Engineer: A loop cysteine flanked by two acidic residues marks our site on the conjugal transfer protein TraR from Cupriavidus. The binder is an antibody Fv, numbered sequentially along each chain.

Target: MEGDMSHLNPEQLAALRGRLDARERELQPLYQQGRDRPSSNPAREPQDLVDTAEGVNEELDRAALQQHYRGELDDIAQARERMDAGEYGVCQDCEQEIPYERLLANPTATRCAPCQERRERTFAT

Starting design: VH: QVQLVQSGAEVKKPGASVKVSCKASGYPIPWRLINWVRQATGQGLEWMGWMNPDDGDTGYAQKFQGRVTMTRNTSISTAYMELSSLRSEDTAVYYCARYGVVTKTGGSGGFPVWGQGTTVTVSS VL: QSVLTQPPSVSAAPGQKVTISCSGSSSNIGSNDVYWYQQLPGTAPKLLIYSNSNKPNGIPDRFSGSKSGTSATLGITGLQTGDEADYYCGTRDDSFFGARVFGGGTKLTVL

Modelled complex:
Amino acid sequence: MEGDMSHLNPEQLAALRGRLDARERELQPLYQQGRDRPSSNPAREPQDLVDTAEGVNEELDRAALQQHYRGELDDIAQARERMDAGEYGVCQDCEQEIPYERLLANPTATRCAPCQERRERTFAT
Amino acid sequence: QVQLVQSGAEVKKPGASVKVSCKASGYPIPWRLINWVRQATGQGLEWMGWMNPDDGDTGYAQKFQGRVTMTRNTSISTAYMELSSLRSEDTAVYYCARYGVVTKTGGSGGFPVWGQGTTVTVSS
Amino acid sequence: QSVLTQPPSVSAAPGQKVTISCSGSSSNIGSNDVYWYQQLPGTAPKLLIYSNSNKPNGIPDRFSGSKSGTSATLGITGLQTGDEADYYCGTRDDSFFGARVFGGGTKLTVL
Repeated sequence: MEGDMSHLNPEQLAALRGRLDARERELQPLYQQGRDRPSSNPAREPQDLVDTAEGVNEELDRAALQQHYRGELDDIAQARERMDAGEYGVCQDCEQEIPYERLLANPTATRCAPCQERRERTFAT
Repeated sequence: QVQLVQSGAEVKKPGASVKVSCKASGYPIPWRLINWVRQATGQGLEWMGWMNPDDGDTGYAQKFQGRVTMTRNTSISTAYMELSSLRSEDTAVYYCARYGVVTKTGGSGGFPVWGQGTTVTVSS
Repeated sequence: QSVLTQPPSVSAAPGQKVTISCSGSSSNIGSNDVYWYQQLPGTAPKLLIYSNSNKPNGIPDRFSGSKSGTSATLGITGLQTGDEADYYCGTRDDSFFGARVFGGGTKLTVL
């Protein structure tokens, strides 16, 4: 006998998967835009040397955004893996069910709200 | 299928330390908590603590606080339990176990996945 | 000393029924789901019951679990000689994050 052990019904899982798909569609072009920018600007001009510090700051900001987008895409991929394995929606720390409303707000969450708060306190110190 | 494969049997003298390994393989994702449970011959199960492979955080049973250290190496999906200042009473089979939410067994508080056990004998 | 109390042994004839009790407190069984394990000689424990009364795939219908207050019960009907094993209850304990407690175990003998 097969049983569905998820506290999320099939409609809720489909809605959550749809949110992951939509967020991925939003992120892909933003991630690709950062990758496609030439790292070698024509900055060898003397005027570009005067602006070198500004160009370095812009490149650092772009690199930080790129890493952020990659991280979110990785989180989405991992959330899908959890769904496929039947492990989605269960807190990785306390192993209690993560409420549907929390998952709806953040479909990549791996922790319930109390455990996320505990981790944030521990990490800050 | 998720499997936990433990290191081989150990014989130690009193006062020494032992480090038991627990390698996770298969599916699902290895970042779930790893628990360590021991069982002396003819005795019951005794929970020792948990370790979170994601960040290395731990929680130890009071009985073992100060003698046990649980760690991991995420690059090889392996958890470790080290017990120091060994005594003859520490002779036991040591198990790693983890929570698993599989299609038919979801829920909390249980360990559907156990290692095969590692016998540690403490004798002179 | 186990935190959860189980009878040390129970026995019955093949085909009969037994129950195995597990007593705890408000900080463990009273607040948390109970699970049961079967341990055949020389093997690792095997999950038998989770979330008080649910069975993993492959566990026969003659095994059942229930919880009331600070106590839990494992029921086994239609006993078979292959059911001879040690049985453990377990649950979380609220003493600190992630704490776990087990019963002392019950040896089932099928006469």

Analyst: Every structure and binding verdict here is computed, not measured. That cysteine is the target's Cys94, in a loop with Glu87, Asp93 and Glu95. Nearby, its Arg111, Arg118 and Arg119 form a basic patch. Each variant is compared with the parent, the best design so far.

Engineer: What does heavy R32K do in CDR-H1?

Analyst: It is predicted to diminish binding. Heavy Arg32 forms a salt bridge with target Glu87 and hydrogen bonds to the backbone of Glu87 and Val90. The lysine variant cannot be placed reliably. It keeps the charge, so arginine's branched set of hydrogen-bond donors probably matters too.

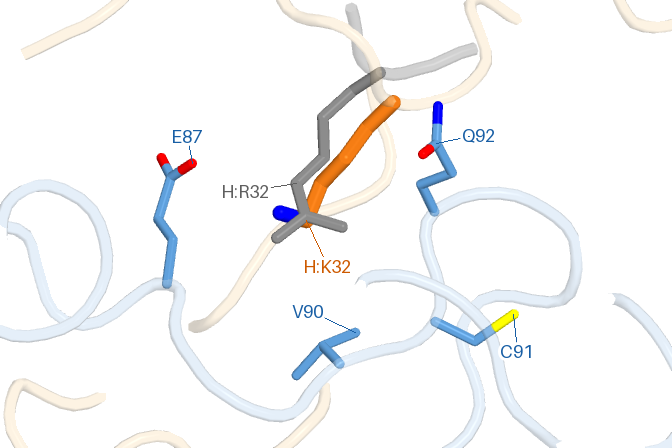
Heavy R32K is shown near target Glu87 and Val90, with the old side chain gray, the new one orange and target residues blue. The close-ups each come from a single predicted structure, whose polar contacts are dashed; the description keeps to bonds found in a majority of the models.

Engineer: And light F97L, in CDR-L3?

Analyst: That variant is predicted to bind worse. Light Phe97 rests against target Asp93, Cys94, Cys115 and Arg118, spanning loop and helix. Leucine's contacts are uncertain, but it may be too small to cover what the flat ring does.

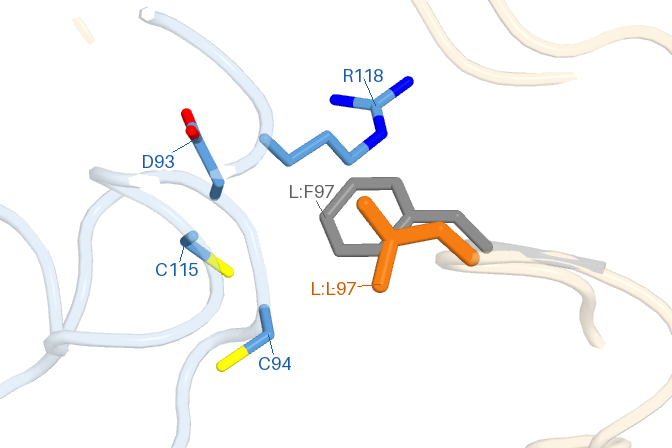
Light F97L is overlaid on the parent's pose beside target Asp93, Cys94, Cys115 and Arg118.

Engineer: Suppose heavy P28K accompanies light F97L.

Analyst: Again a predicted loss, with no dependable pose. Heavy Pro28, in CDR-H1, has no consistent target contact. Losing the ring could account for the result, and the lysine evidently does not rescue it.

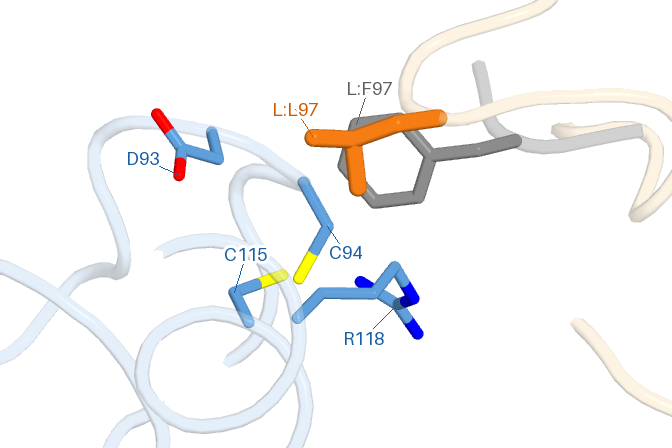
Light F97L, from the paired variant, appears with target Asp93, Cys94, Cys115 and Arg118.

Engineer: How about light N57S, in CDR-L2?

Analyst: Predicted binding is about the same, so the parent stays. Neither small polar side chain engages the target steadily.

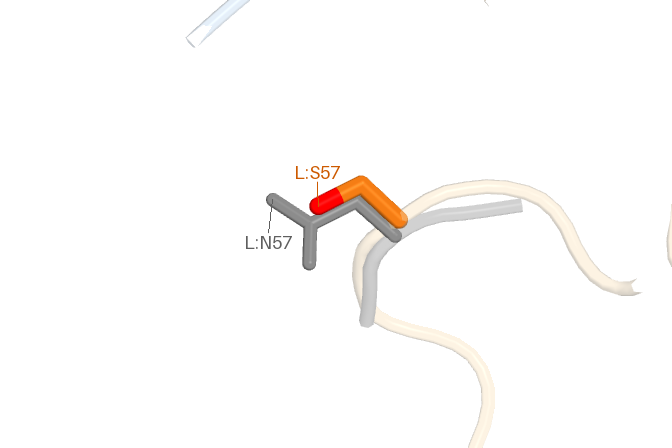
Light N57S is shown with the parent overlaid on the variant's pose and no target residue close enough to draw.

Engineer: What about heavy P28S alone?

Analyst: It is predicted to be neutral and is not kept. Serine, like proline, makes no lasting contact, which suggests the loop can do without a rigid ring here.

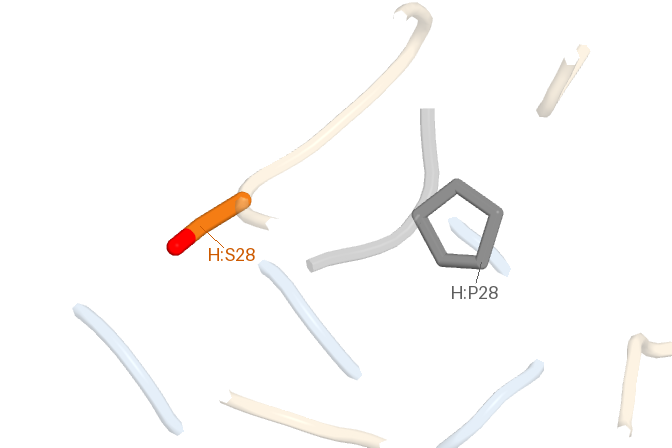
Heavy P28S is shown with the parent overlaid on the variant's pose and no target residue in range.

Engineer: What happens with light R100N, in CDR-L3?

Analyst: It is predicted to destabilize the complex. Light Arg100 makes a salt bridge with target Glu95. The variant's geometry is unresolved, but a short, neutral asparagine cannot supply that charge pairing.

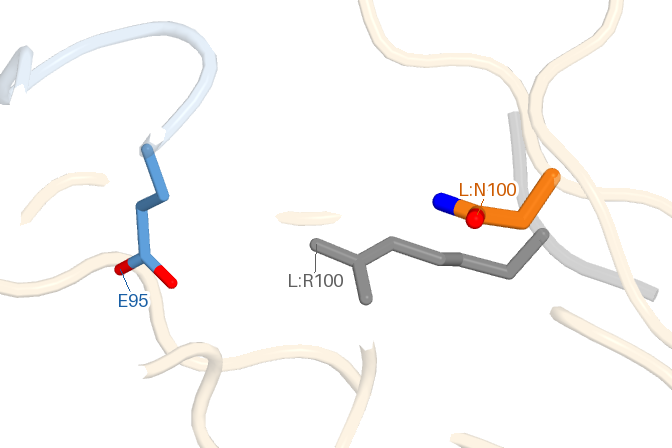
Light R100N is drawn with target Glu95.

Engineer: And heavy W50E/V101F?

Analyst: The pair is predicted to bind worse, without settling into a clear pose. Heavy Trp50, in CDR-H2, has no regular target partner, while heavy Val101, in CDR-H3, fits against target Gly86, Glu87 and Val90. Phenylalanine might crowd that surface, or glutamate might disturb the antibody's own packing. The effects cannot be separated.

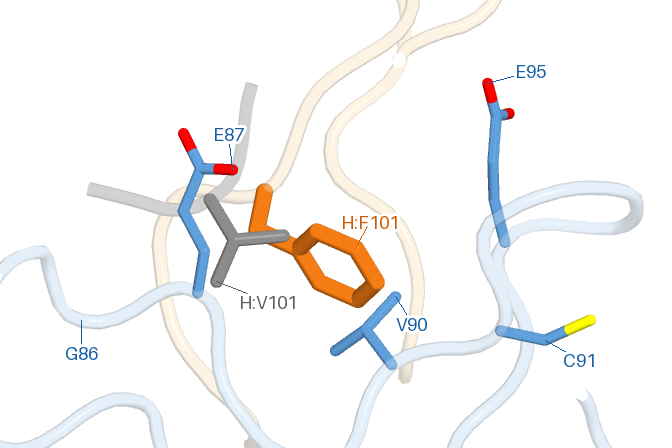
Heavy V101F is overlaid on the parent's pose near target Gly86, Glu87 and Val90.

Engineer: How does heavy Y99N fare together with light K55R?

Analyst: They are predicted to boost binding, and both enter the parent. In CDR-H3, heavy Tyr99 lies against target Val90 and Glu95; asparagine keeps the Glu95 contact and adds a hydrogen bond to it. Light position 55, in CDR-L2, has no persistent contact either way. The pose also shifts: heavy Asp55 now meets target Phe123, and heavy Arg32 loses its bond to the target's Val90 backbone. The new hydrogen bond may help, but neither replacement is isolated here.

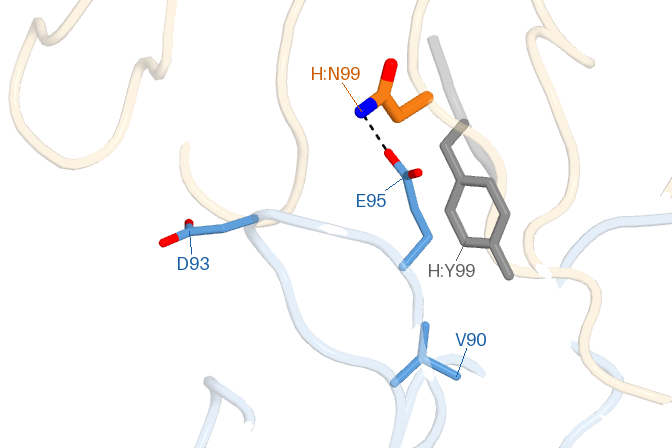
Heavy Y99N is shown with target Val90, Asp93 and Glu95.

Engineer: What comes of light Y50T/F97I?

Analyst: A large predicted loss, with no trustworthy placement. Light Tyr50, in the framework, has no steady contact in this parent, whereas light Phe97 still covers the target's two cysteines, Cys94 and Cys115, and their neighbours. Removing the ring is a plausible cause, as with leucine, though the threonine may contribute.

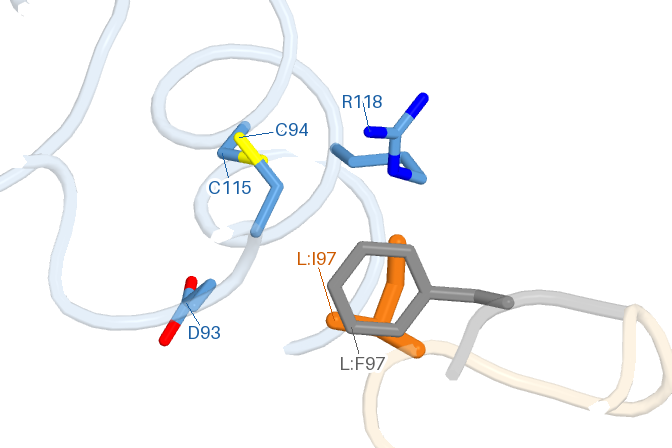
Light F97I is drawn beside target Asp93, Cys94, Cys115 and Arg118.

Engineer: And heavy V102I, in CDR-H3?

Analyst: It is predicted to bind far worse. Heavy Val102 has no stable target contact and the variant's pose is uncertain, so contacts do not explain this. Perhaps the extra carbon alters the loop's shape.

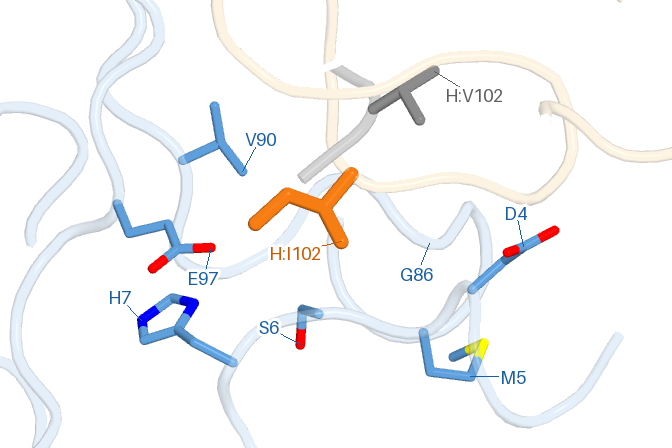
Heavy V102I appears with target residues including Met5, Ser6, Gly86 and Val90.

Engineer: Next door, what about heavy V101K?

Analyst: It is predicted to diminish binding sharply. Heavy Val101 only grazes target Glu87 and Val90 in this parent, and lysine finds no clear arrangement despite the nearby acid. Together with the phenylalanine variant, this hints at limited room.

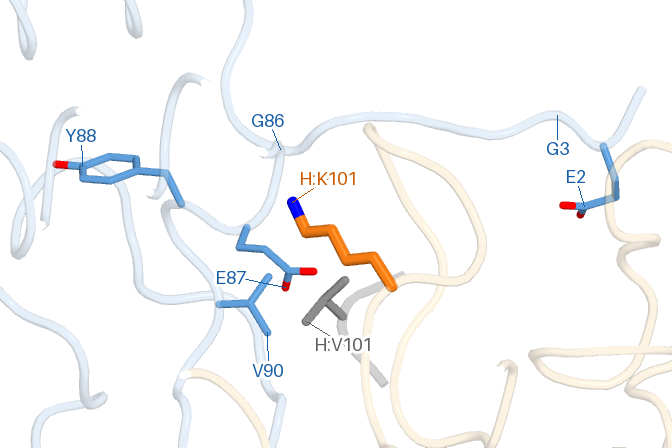
Heavy V101K is shown near target Gly86, Glu87, Tyr88 and Val90.

Engineer: What does heavy D55A do in CDR-H2?

Analyst: It is predicted to destabilize the complex greatly. Heavy Asp55 forms a salt bridge with target Arg119 and leans on Phe123. The variant cannot be positioned confidently, but alanine has no carboxylate to offer the basic patch, which likely explains the loss.

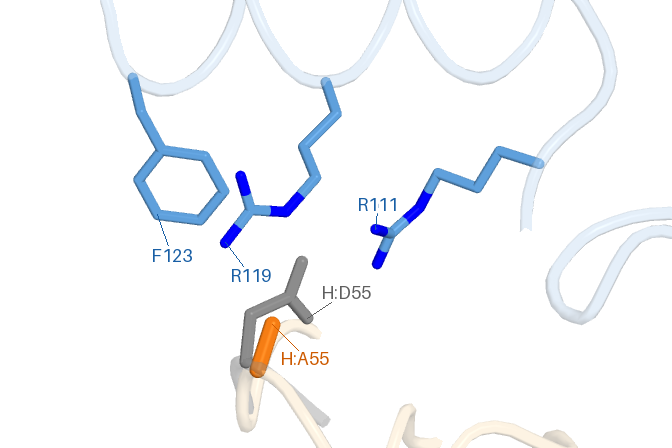
Heavy D55A is overlaid on the parent's pose beside target Arg111, Arg119 and Phe123.

Engineer: And heavy P30T, in CDR-H1?

Analyst: A predicted gain, and it is carried forward. The backbone of heavy Pro30 hydrogen bonds to target Gln92, which threonine merely brushes, so the contacts do not account for the improvement. Releasing proline's backbone constraint may let the loop sit more comfortably.

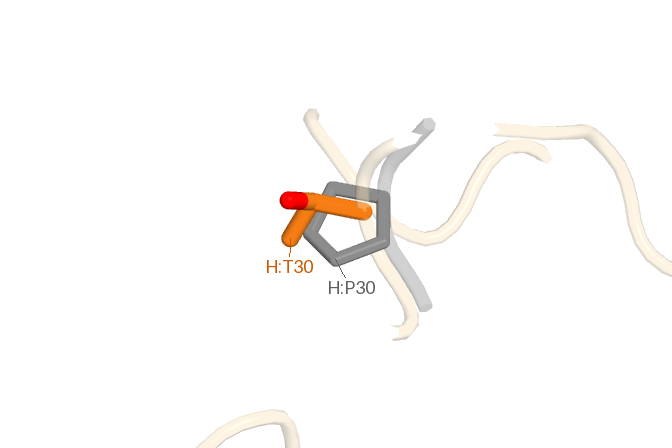
Heavy P30T is shown with no target residue close enough to draw.

Engineer: In the same loop, how does heavy L33K fare?

Analyst: It is predicted to stabilize the complex and joins the parent. Heavy Leu33 simply rests on target Asp93. Lysine hydrogen bonds to that residue's backbone and forms a salt bridge with Glu95, while heavy Asp54 gains contact with target Gln92. An amine seems to suit this acidic loop better than a hydrocarbon.

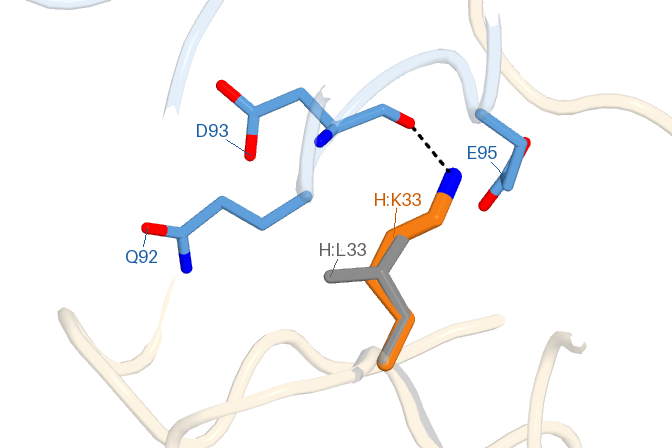
Heavy L33K is drawn with target Gln92, Asp93 and Glu95.

Engineer: What if heavy N99Y restores the tyrosine?

Analyst: Predicted binding is essentially unchanged, so asparagine stays. Tyrosine touches target Glu95 without the hydrogen bond, and heavy Lys33 trades its salt bridge there for simple packing. Heavy Asp54 also loses contact with target Gln92, and heavy Val101 with target Glu87. Asparagine thus has no clear advantage in this background, a caution against crediting it alone for the earlier gain.

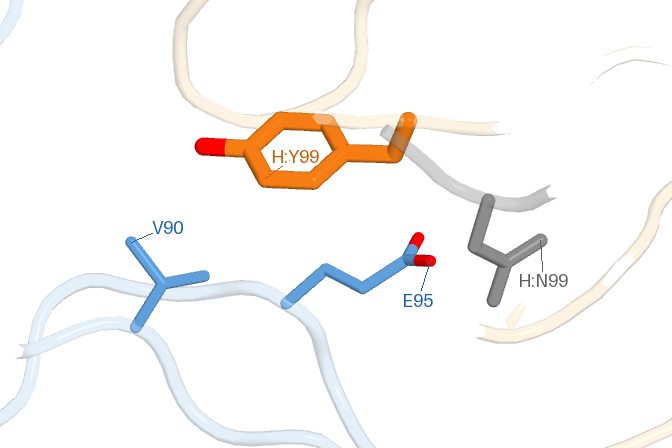
Heavy N99Y appears beside target Val90 and Glu95.

Engineer: And heavy W50Y?

Analyst: There is no appreciable predicted change, and the parent stands. Either aromatic ring only skims target Arg118. Heavy Arg32 regains its hydrogen bond to the target's Val90 backbone, without evident benefit.

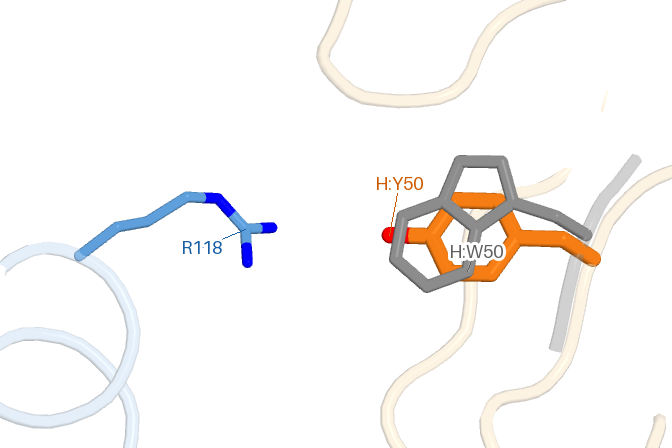
Heavy W50Y is shown with target Arg118.

Engineer: Which design comes out best overall?

Analyst: The one carrying heavy P30T/L33K/Y99N and light K55R. It is predicted to bind far better than the start, with moderate confidence in the modelled interface.

Final design: VH: QVQLVQSGAEVKKPGASVKVSCKASGYPITWRKINWVRQATGQGLEWMGWMNPDDGDTGYAQKFQGRVTMTRNTSISTAYMELSSLRSEDTAVYYCARNGVVTKTGGSGGFPVWGQGTTVTVSS VL: QSVLTQPPSVSAAPGQKVTISCSGSSSNIGSNDVYWYQQLPGTAPKLLIYSNSNRPNGIPDRFSGSKSGTSATLGITGLQTGDEADYYCGTRDDSFFGARVFGGGTKLTVL

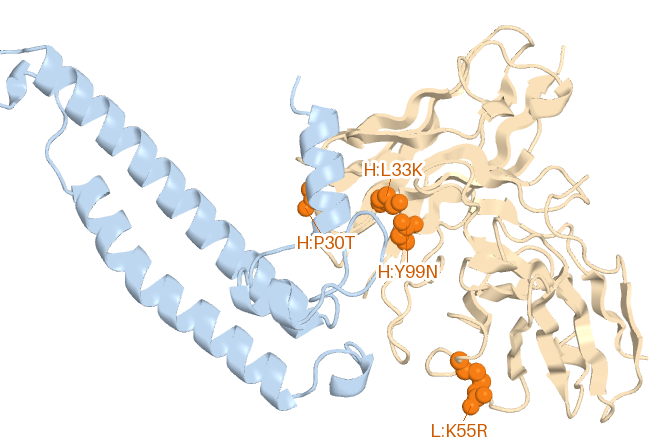
The whole final complex shows the target pale blue, the binder pale orange and the side chains that differ from the start as orange spheres.

Engineer: So what does this target want from a binder?

Analyst: The predictions favor matching each charged patch with its opposite. On the acidic loop, heavy Arg32 and Arg98 pair with target Glu87, while heavy Lys33 and light Arg92 and Arg100 surround target Glu95. On the basic patch, heavy Asp54, Asp55 and Asp57 meet the target's Arg111, Arg118 and Arg119. Between the patches, the predictions favor an aromatic ring at light 97, over target Cys94 and Cys115.

They also prefer threonine to proline at heavy 30 and compact valines at heavy 101 and 102, while tolerating tyrosine at heavy 50 or 99. They argue against lysine at heavy 32, removing the charge at heavy 55 or light 100, aliphatic replacements at light 97, and enlarging either of those valines.